# Antibody Fv variants against a Rhizoctonia solani DRBM domain-containing protein

Target, a DRBM domain-containing protein from Rhizoctonia solani (possibly a single domain of it): MSRQPDPVMTLNNILQRQGRTNALLWKETSAGPAHDPTWTVTAFIDRVEYGYGICTRKMDARQEAARKALEALMLVEMTDRL

Starting Fv: VH: EVQLVQSGAEVKKPGASVKVSCKASGYTFTPGTIHWVRQAPGQGLEWIGGIFTLLGTPFYRRKFQGRVTMTADTSTSTVYMELSSLRSEDTAVYYCARLKPGIVGFAYWGQGTLVTVSS VL: DVQVTQSPSSLSASVGDRVTITCRSSESLVDQQFGNLLSWYLHKPGKAPQLLIYEASNRLSGVPDRFSGSGSGTDFTLTISSLQPEDFATYYCQQLYTPPYTFGQGTKVEIK

Backbone model:
């Protein structure tokens, strides 16, 4: 339980506090047979790709995409403050 | 004015490796992705893979997995694609490309780099 | 992998002709957020590909209005309403729905 909270929720909360509630968009696509699909999820912030996840379940792919996007967002905001 | 400027043409022998660079200017290099596409003589366009530039996270077409390495250098706004264990069928023009914000389509392309693999 | 197949592979046409190129995908390219994720490119020898149409039907800024895209799901069409001398090229569709982001085999448009 020392892991970060839900990265999708964390992303939404950060963007909401910044007044950017509609900045986050998701591209969620699947391929392959229904019994063994591959889900690809990409997180866009202000229409720029921030994170990407591939998993057999959509919510796992979305969580991975969100985790990558959160890491990228934190790095971008650190750079802007400098 | 967005520009993607690639390194010059390369001639290689089978079994060697090649590393092609793609330097971005005119936009914020991170975040976002850069993709690589090639065209062999007399053939169509083939997507190779891409890379998320900020974290350096690549994703490759399975055909190239194990032979391709993509990296990003944020300090120079440059992406590299290295292809190893070259074969004659790897002879192609290699392009880097990216999306335009708000558009799902490769709106910006490098000028292309001819890689010739001759036995 | 999602396959996209173009038809015809080549065609001959004269300036002023209406040209229609089709692209058929092995799977639906509809994304709930972004719509139909198919793009069209023009490619001339010695030059980089040029994006014409994104998301099936949207003309990229600066692309002449004689170029139009239509279709949805698995069936897509690029139309050139009145072919111009600079339009003789090879045209590619590409699905951007799911990796690998595959291209069609190309359609070469040649002068008659």

Heavy- and light-chain residues carry the prefixes H: and L:, and target residues have no prefix. Numbering runs sequentially along each chain. All structures and binding effects here were predicted by a model, and none is an experimental result.

The site covered strand residues L25 to A31, T40, F44 and V48 to Y52, loop residue R47, and a helix face from K68 to V76. In the starting design, the heavy chain lay along R47 to Y52 and reached the helix with CDR-H2, while the light chain gathered mainly around K27. Each trial placed one or more substitutions in the incumbent, the best design up to that point, and was compared with it.

## Trial 1: H:G32E

With H:G32E introduced into the binder, binding was predicted to weaken. This CDR-H1 glycine made a backbone-to-backbone hydrogen bond with E49, whereas the variant could not be placed reliably on the target. Such a close approach probably left little room for a side chain, particularly an acidic one beside E49. The starting design remained the incumbent.

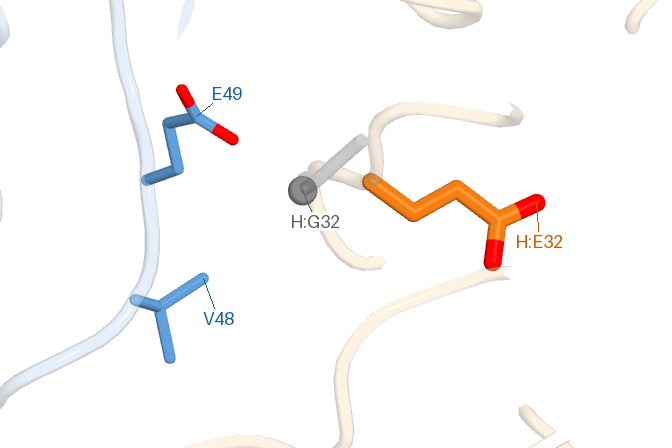
H:G32E near V48 and E49, with the old side chain in gray, the new one in orange and target residues in blue. Only one of the repeated predictions is pictured each time, with dashes for its possible hydrogen bonds; the description keeps to bonds found in a majority of the models.

## Trial 2: L:P99R

Once L:P99R was introduced, the modelled interaction weakened. The CDR-L3 proline had rested against T40 and Y52, and no dependable pose emerged with arginine. A long, positively charged side chain may have been hard to accommodate against this part of the sheet. The substitution was dropped.

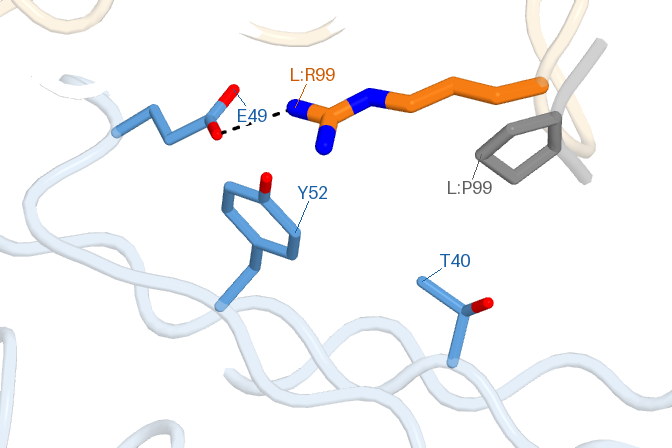
L:P99R with target residues T40, E49 and Y52.

## Trial 3: H:P101E

Swapped into the incumbent, H:P101E impaired predicted binding. The CDR-H3 proline packed against V48, and its neighbour H:G102 hydrogen-bonded to the R47 backbone. The variant's placement was uncertain, but glutamate plausibly loosened the loop and put a charge against a nonpolar surface. Proline was retained.

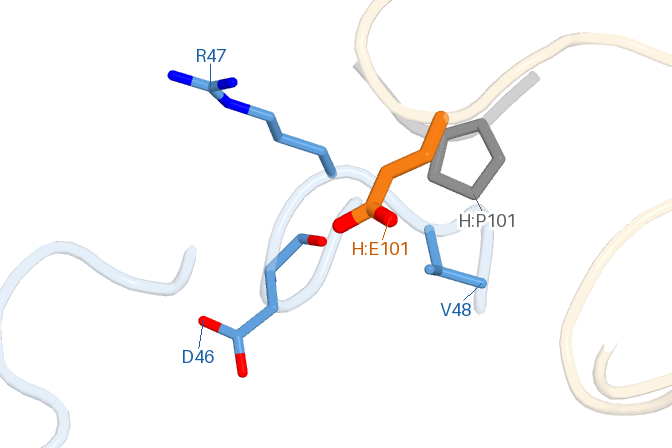
H:P101E beside target residues D46, R47 and V48.

## Trial 4: H:P101Y/L:F34E

Our model estimated that H:P101Y/L:F34E diminished binding. The pair removed both the proline on V48 and a CDR-L1 phenylalanine that lay against L25, K27 and F44. Glutamate seemed a poor match for that largely hydrophobic patch, but there was no trustworthy pose and the two effects could not be separated. Neither substitution was kept.

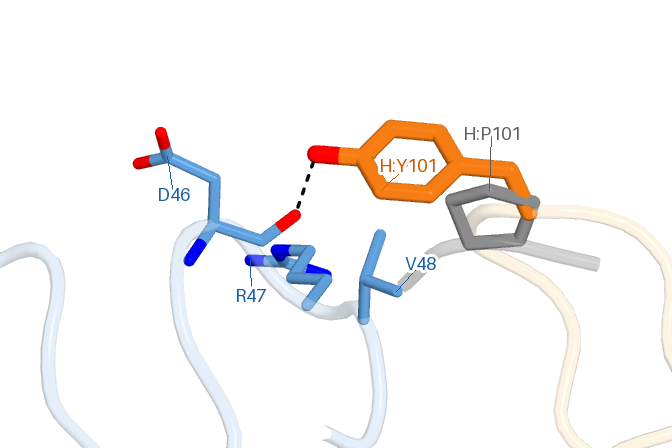
H:P101Y beside target residues D46, R47 and V48.

## Trial 5: L:D31Y

Given L:D31Y, the variant was expected to fall short of the incumbent in binding. The CDR-L1 aspartate had packed against K27 and hydrogen-bonded to the E28 backbone. Where tyrosine would sit was unresolved, though a bulky, neutral ring probably could not stand in for a carboxylate next to that lysine. The incumbent stood.

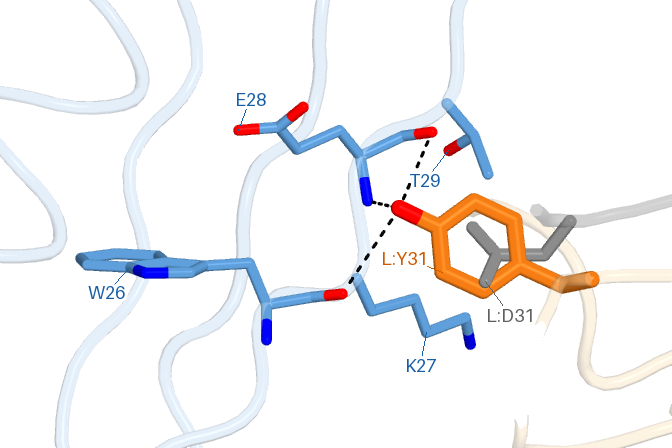
L:D31Y with target residues W26, K27, E28 and T29.

## Trial 6: H:L55T/L:Q33L

With H:L55T/L:Q33L in the binder, binding was predicted to decline. H:L55 in CDR-H2 had leaned on K68 and E71 of the helix, while L:Q33 in CDR-L1 only grazed L25 and W26. The variant gave no reliable complex. Reduced helix packing by the shorter threonine was one possible cause, although the light-chain change could also have contributed. Both were discarded.

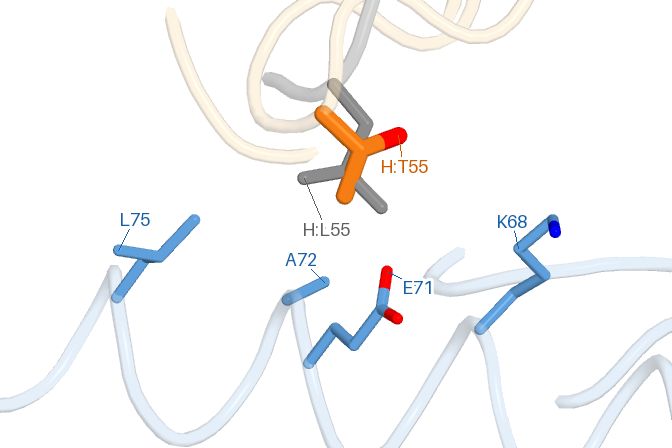
H:L55T with target residues K68, E71, A72 and L75.

## Trial 7: L:D31E

Once L:D31E was introduced, the computed interaction strengthened greatly. Glutamate made the same contacts as aspartate, packing against K27 and hydrogen-bonding to the E28 backbone, so the contacts alone did not explain the gain. The extra methylene may have let the carboxylate reach its partner with less strain while preserving the charge that tyrosine lacked. This variant became the incumbent.

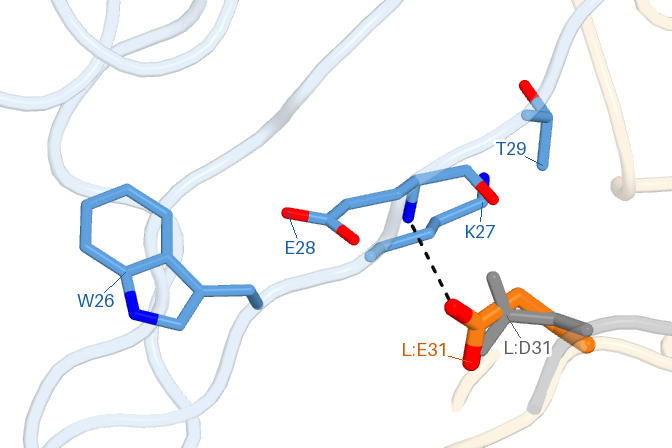
L:D31E with target residues W26, K27, E28 and T29.

## Trial 8: H:T57N

Swapped into the incumbent, H:T57N boosted predicted binding. The CDR-H2 threonine had only brushed Y52 and K68, and asparagine kept just a marginal contact with K68. Nearby, however, H:L55 gained packing against A72. The benefit may therefore have been indirect, through a better seating of the loop on the helix. H:T57N was carried forward with L:D31E.

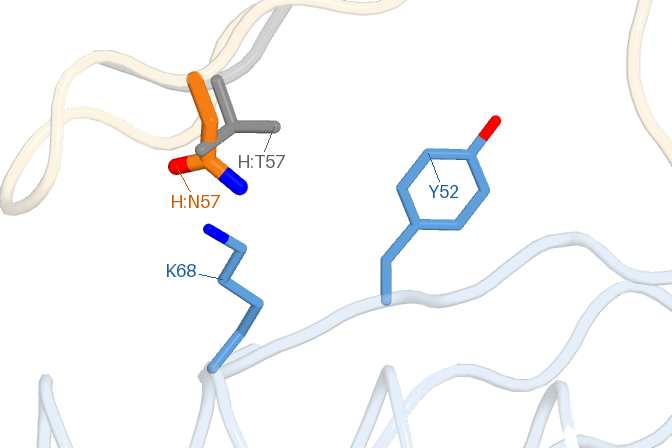
H:T57N near target residues Y52 and K68.

## Trial 9: H:G32H/L:L96W

Our model estimated that H:G32H/L:L96W sharply diminished binding. Both original residues hydrogen-bonded through their backbones, H:G32 to E49 and L:L96 in CDR-L3 to K27. The variant had no well-defined pose. Larger side chains could have disturbed either close approach, in line with the H:G32E result, but neither was tested alone. The pair was rejected.

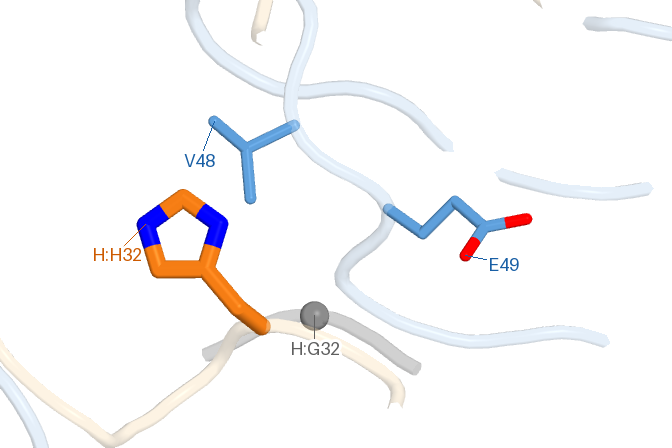
H:G32H near target residues V48 and E49.

## Trial 10: H:L54F/L:F34G

Given H:L54F/L:F34G, the variant was expected to bind far less well than the incumbent. H:L54 in CDR-H2 had fitted against A72 and L75, and L:F34 had covered L25, K27 and F44. The new contacts could not be assigned with confidence. Glycine presumably left the latter patch uncovered, and phenylalanine may also have crowded the helix. The incumbent was unchanged.

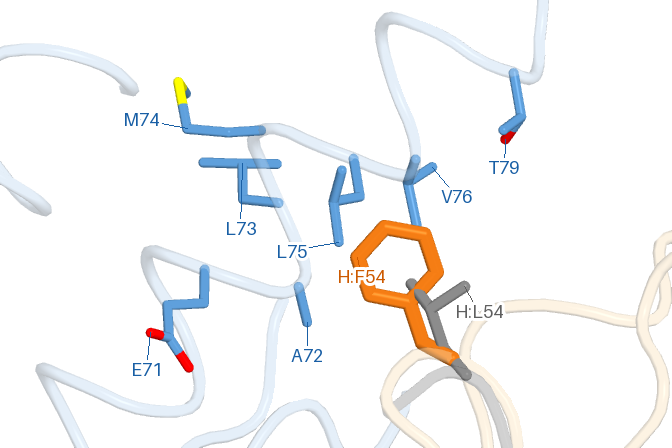
H:L54F with target residues E71 to V76 and T79.

## Trial 11: H:T33D/L:L37Q

With H:T33D/L:L37Q introduced, binding was predicted to weaken severely. H:T33 in CDR-H1 had packed against E49 and hydrogen-bonded to it. Aspartate bonded to Y52 instead and brought a negative charge close to E49. In CDR-L1, L:Q37 preserved the leucine's packing on K27 and added a hydrogen bond to it.

Elsewhere, L:T98 gained contact with A31, but H:L99 lost its packing on E49 and L:Y101 lost its hydrogen bond to K27. Repulsion from E49 was a likely contributor, though it was not isolated, and the new hydrogen bonds evidently did not offset the losses. Neither substitution was retained.

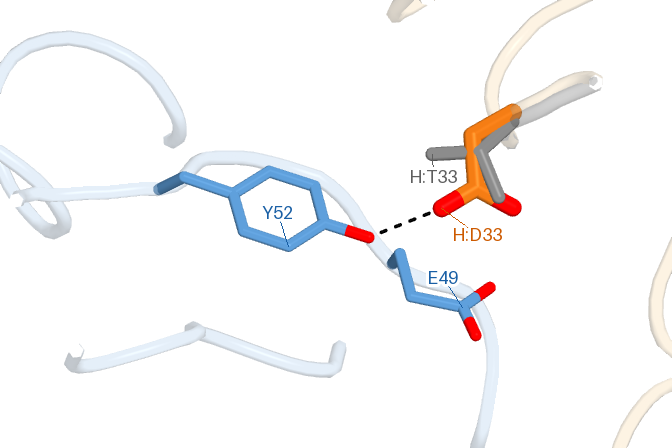
H:T33D with target residues E49 and Y52.

## Trial 12: H:V104I/L:P99H

Once H:V104I/L:P99H was introduced, the modelled interaction strengthened. H:V104 in CDR-H3 had no consistent target contact, whereas the slightly larger isoleucine reached F44. L:P99, which in this incumbent rested on T40, gave way to a histidine packed against Y52. L:Y97 also gained a backbone hydrogen bond to K27.

Added hydrophobic contact at F44 could have helped, as could a compact ring that suited Y52 better than arginine had. The credit could not be divided, and both substitutions entered the incumbent.

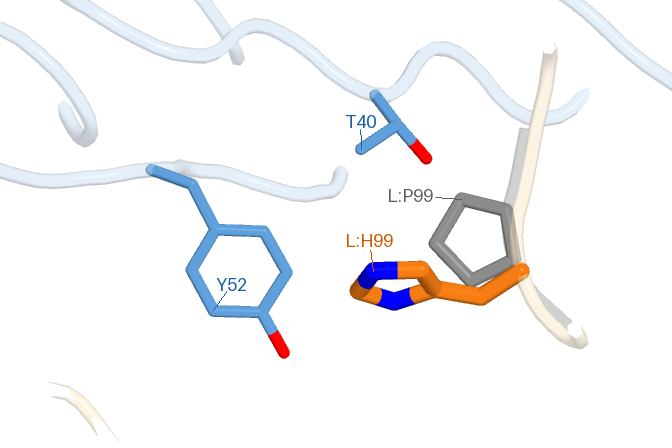
L:P99H with target residues T40 and Y52.

## Trial 13: H:F52V

Swapped into the incumbent, H:F52V heavily impaired computed binding. The CDR-H2 phenylalanine had stretched across E49, Y50, G51 and Y52, but valine reached only Y52. The backbone hydrogen bond from L:Y97 to K27 also disappeared. Because G51 has no side chain, it probably left a flat opening that a broad ring could cover and a short, branched residue could not. Phenylalanine stayed.

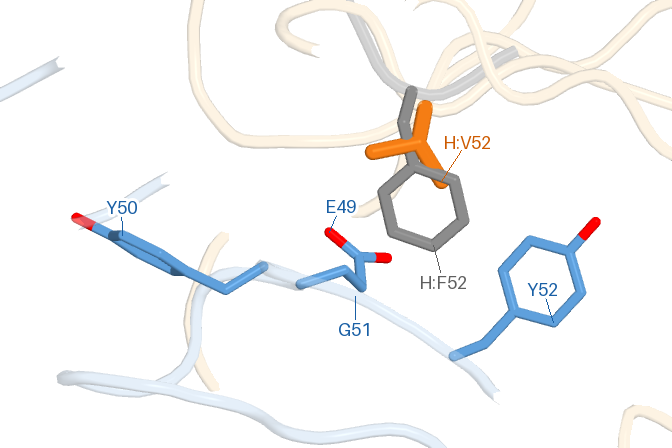
H:F52V with target residues E49, Y50, G51 and Y52.

## Trial 14: H:L55T/L:Q33E

Our model estimated that H:L55T/L:Q33E reduced binding. Threonine kept the leucine's contacts with E71 and A72 but lost K68. L:E33 packed against L25, where glutamine had only skimmed L25 and W26. Both pairs containing H:L55T fared worse, which suggested that the helix favored leucine's longer nonpolar reach, although L:Q33 changed each time as well. The pair was not adopted.

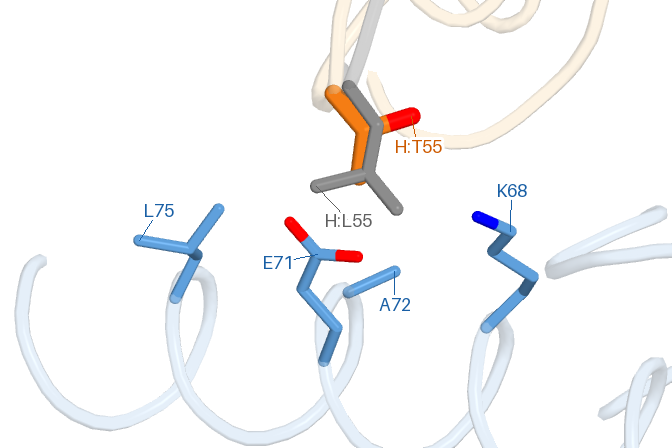
H:L55T with target residues K68, E71, A72 and L75.

## Trial 15: H:G32R/H:T33Y

Given H:G32R/H:T33Y, the variant was expected to fall far short of the incumbent in binding. These adjacent CDR-H1 residues had both hydrogen-bonded to E49, and their replacement left the binding geometry uncertain. Two large side chains probably kept the loop from approaching the strand, though their separate effects were unknown. The incumbent was retained.

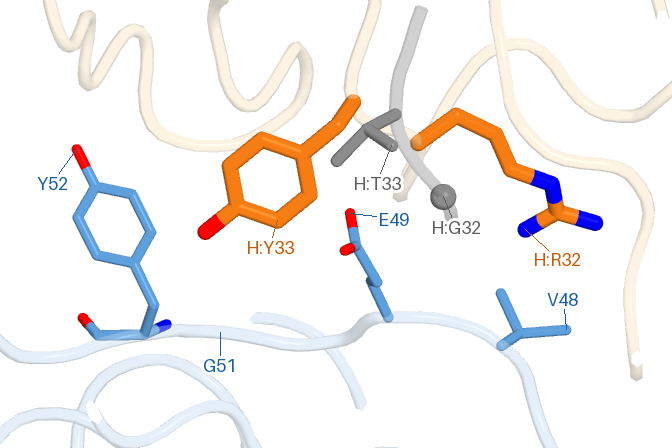
H:G32R/H:T33Y with target residues V48, E49, G51 and Y52.

## Resulting design

The best design overall came from trial 12 and carried H:T57N/H:V104I/L:D31E/L:P99H. It was predicted to bind far better than the start, and its interface was modelled with confidence.

Its sequence was: VH: EVQLVQSGAEVKKPGASVKVSCKASGYTFTPGTIHWVRQAPGQGLEWIGGIFTLLGNPFYRRKFQGRVTMTADTSTSTVYMELSSLRSEDTAVYYCARLKPGIIGFAYWGQGTLVTVSS VL: DVQVTQSPSSLSASVGDRVTITCRSSESLVEQQFGNLLSWYLHKPGKAPQLLIYEASNRLSGVPDRFSGSGSGTDFTLTISSLQPEDFATYYCQQLYTHPYTFGQGTKVEIK

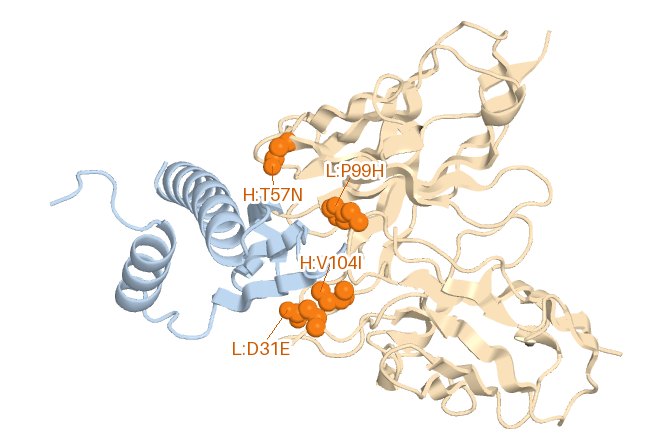
The whole final complex, with the target in pale blue, the binder in pale orange and side chains that differ from the start as orange spheres.

## What the predictions favored

Along R47 to Y52, the predictions favored a close backbone approach combined with aromatic cover. That meant glycine at H:32 and a small, neutral hydrogen-bonding residue at H:33 against E49, proline at H:101 beside the backbone bond from H:G102 to R47, and a broad ring at H:52. On the helix, the best design kept leucines at H:54 and H:55, with asparagine at H:57 possibly helping to seat them.

Around K27, the clearest preference was for glutamate at L:31, ahead of aspartate and then tyrosine. Hydrogen bonds from L:L96, L:Y97 and L:Y101 held the same lysine, and L:F34 covered the neighbouring hydrophobic patch. Isoleucine at H:104 against F44 and histidine at L:99 against Y52 were favored as a pair.

Single substitutions argued against glutamate at H:32 or H:101, arginine at L:99 and shrinking H:F52 to valine. Paired substitutions gave less certain warnings against bulk at H:32 or H:33, an acid at H:33 facing E49, removing the L:F34 ring and shortening H:L55.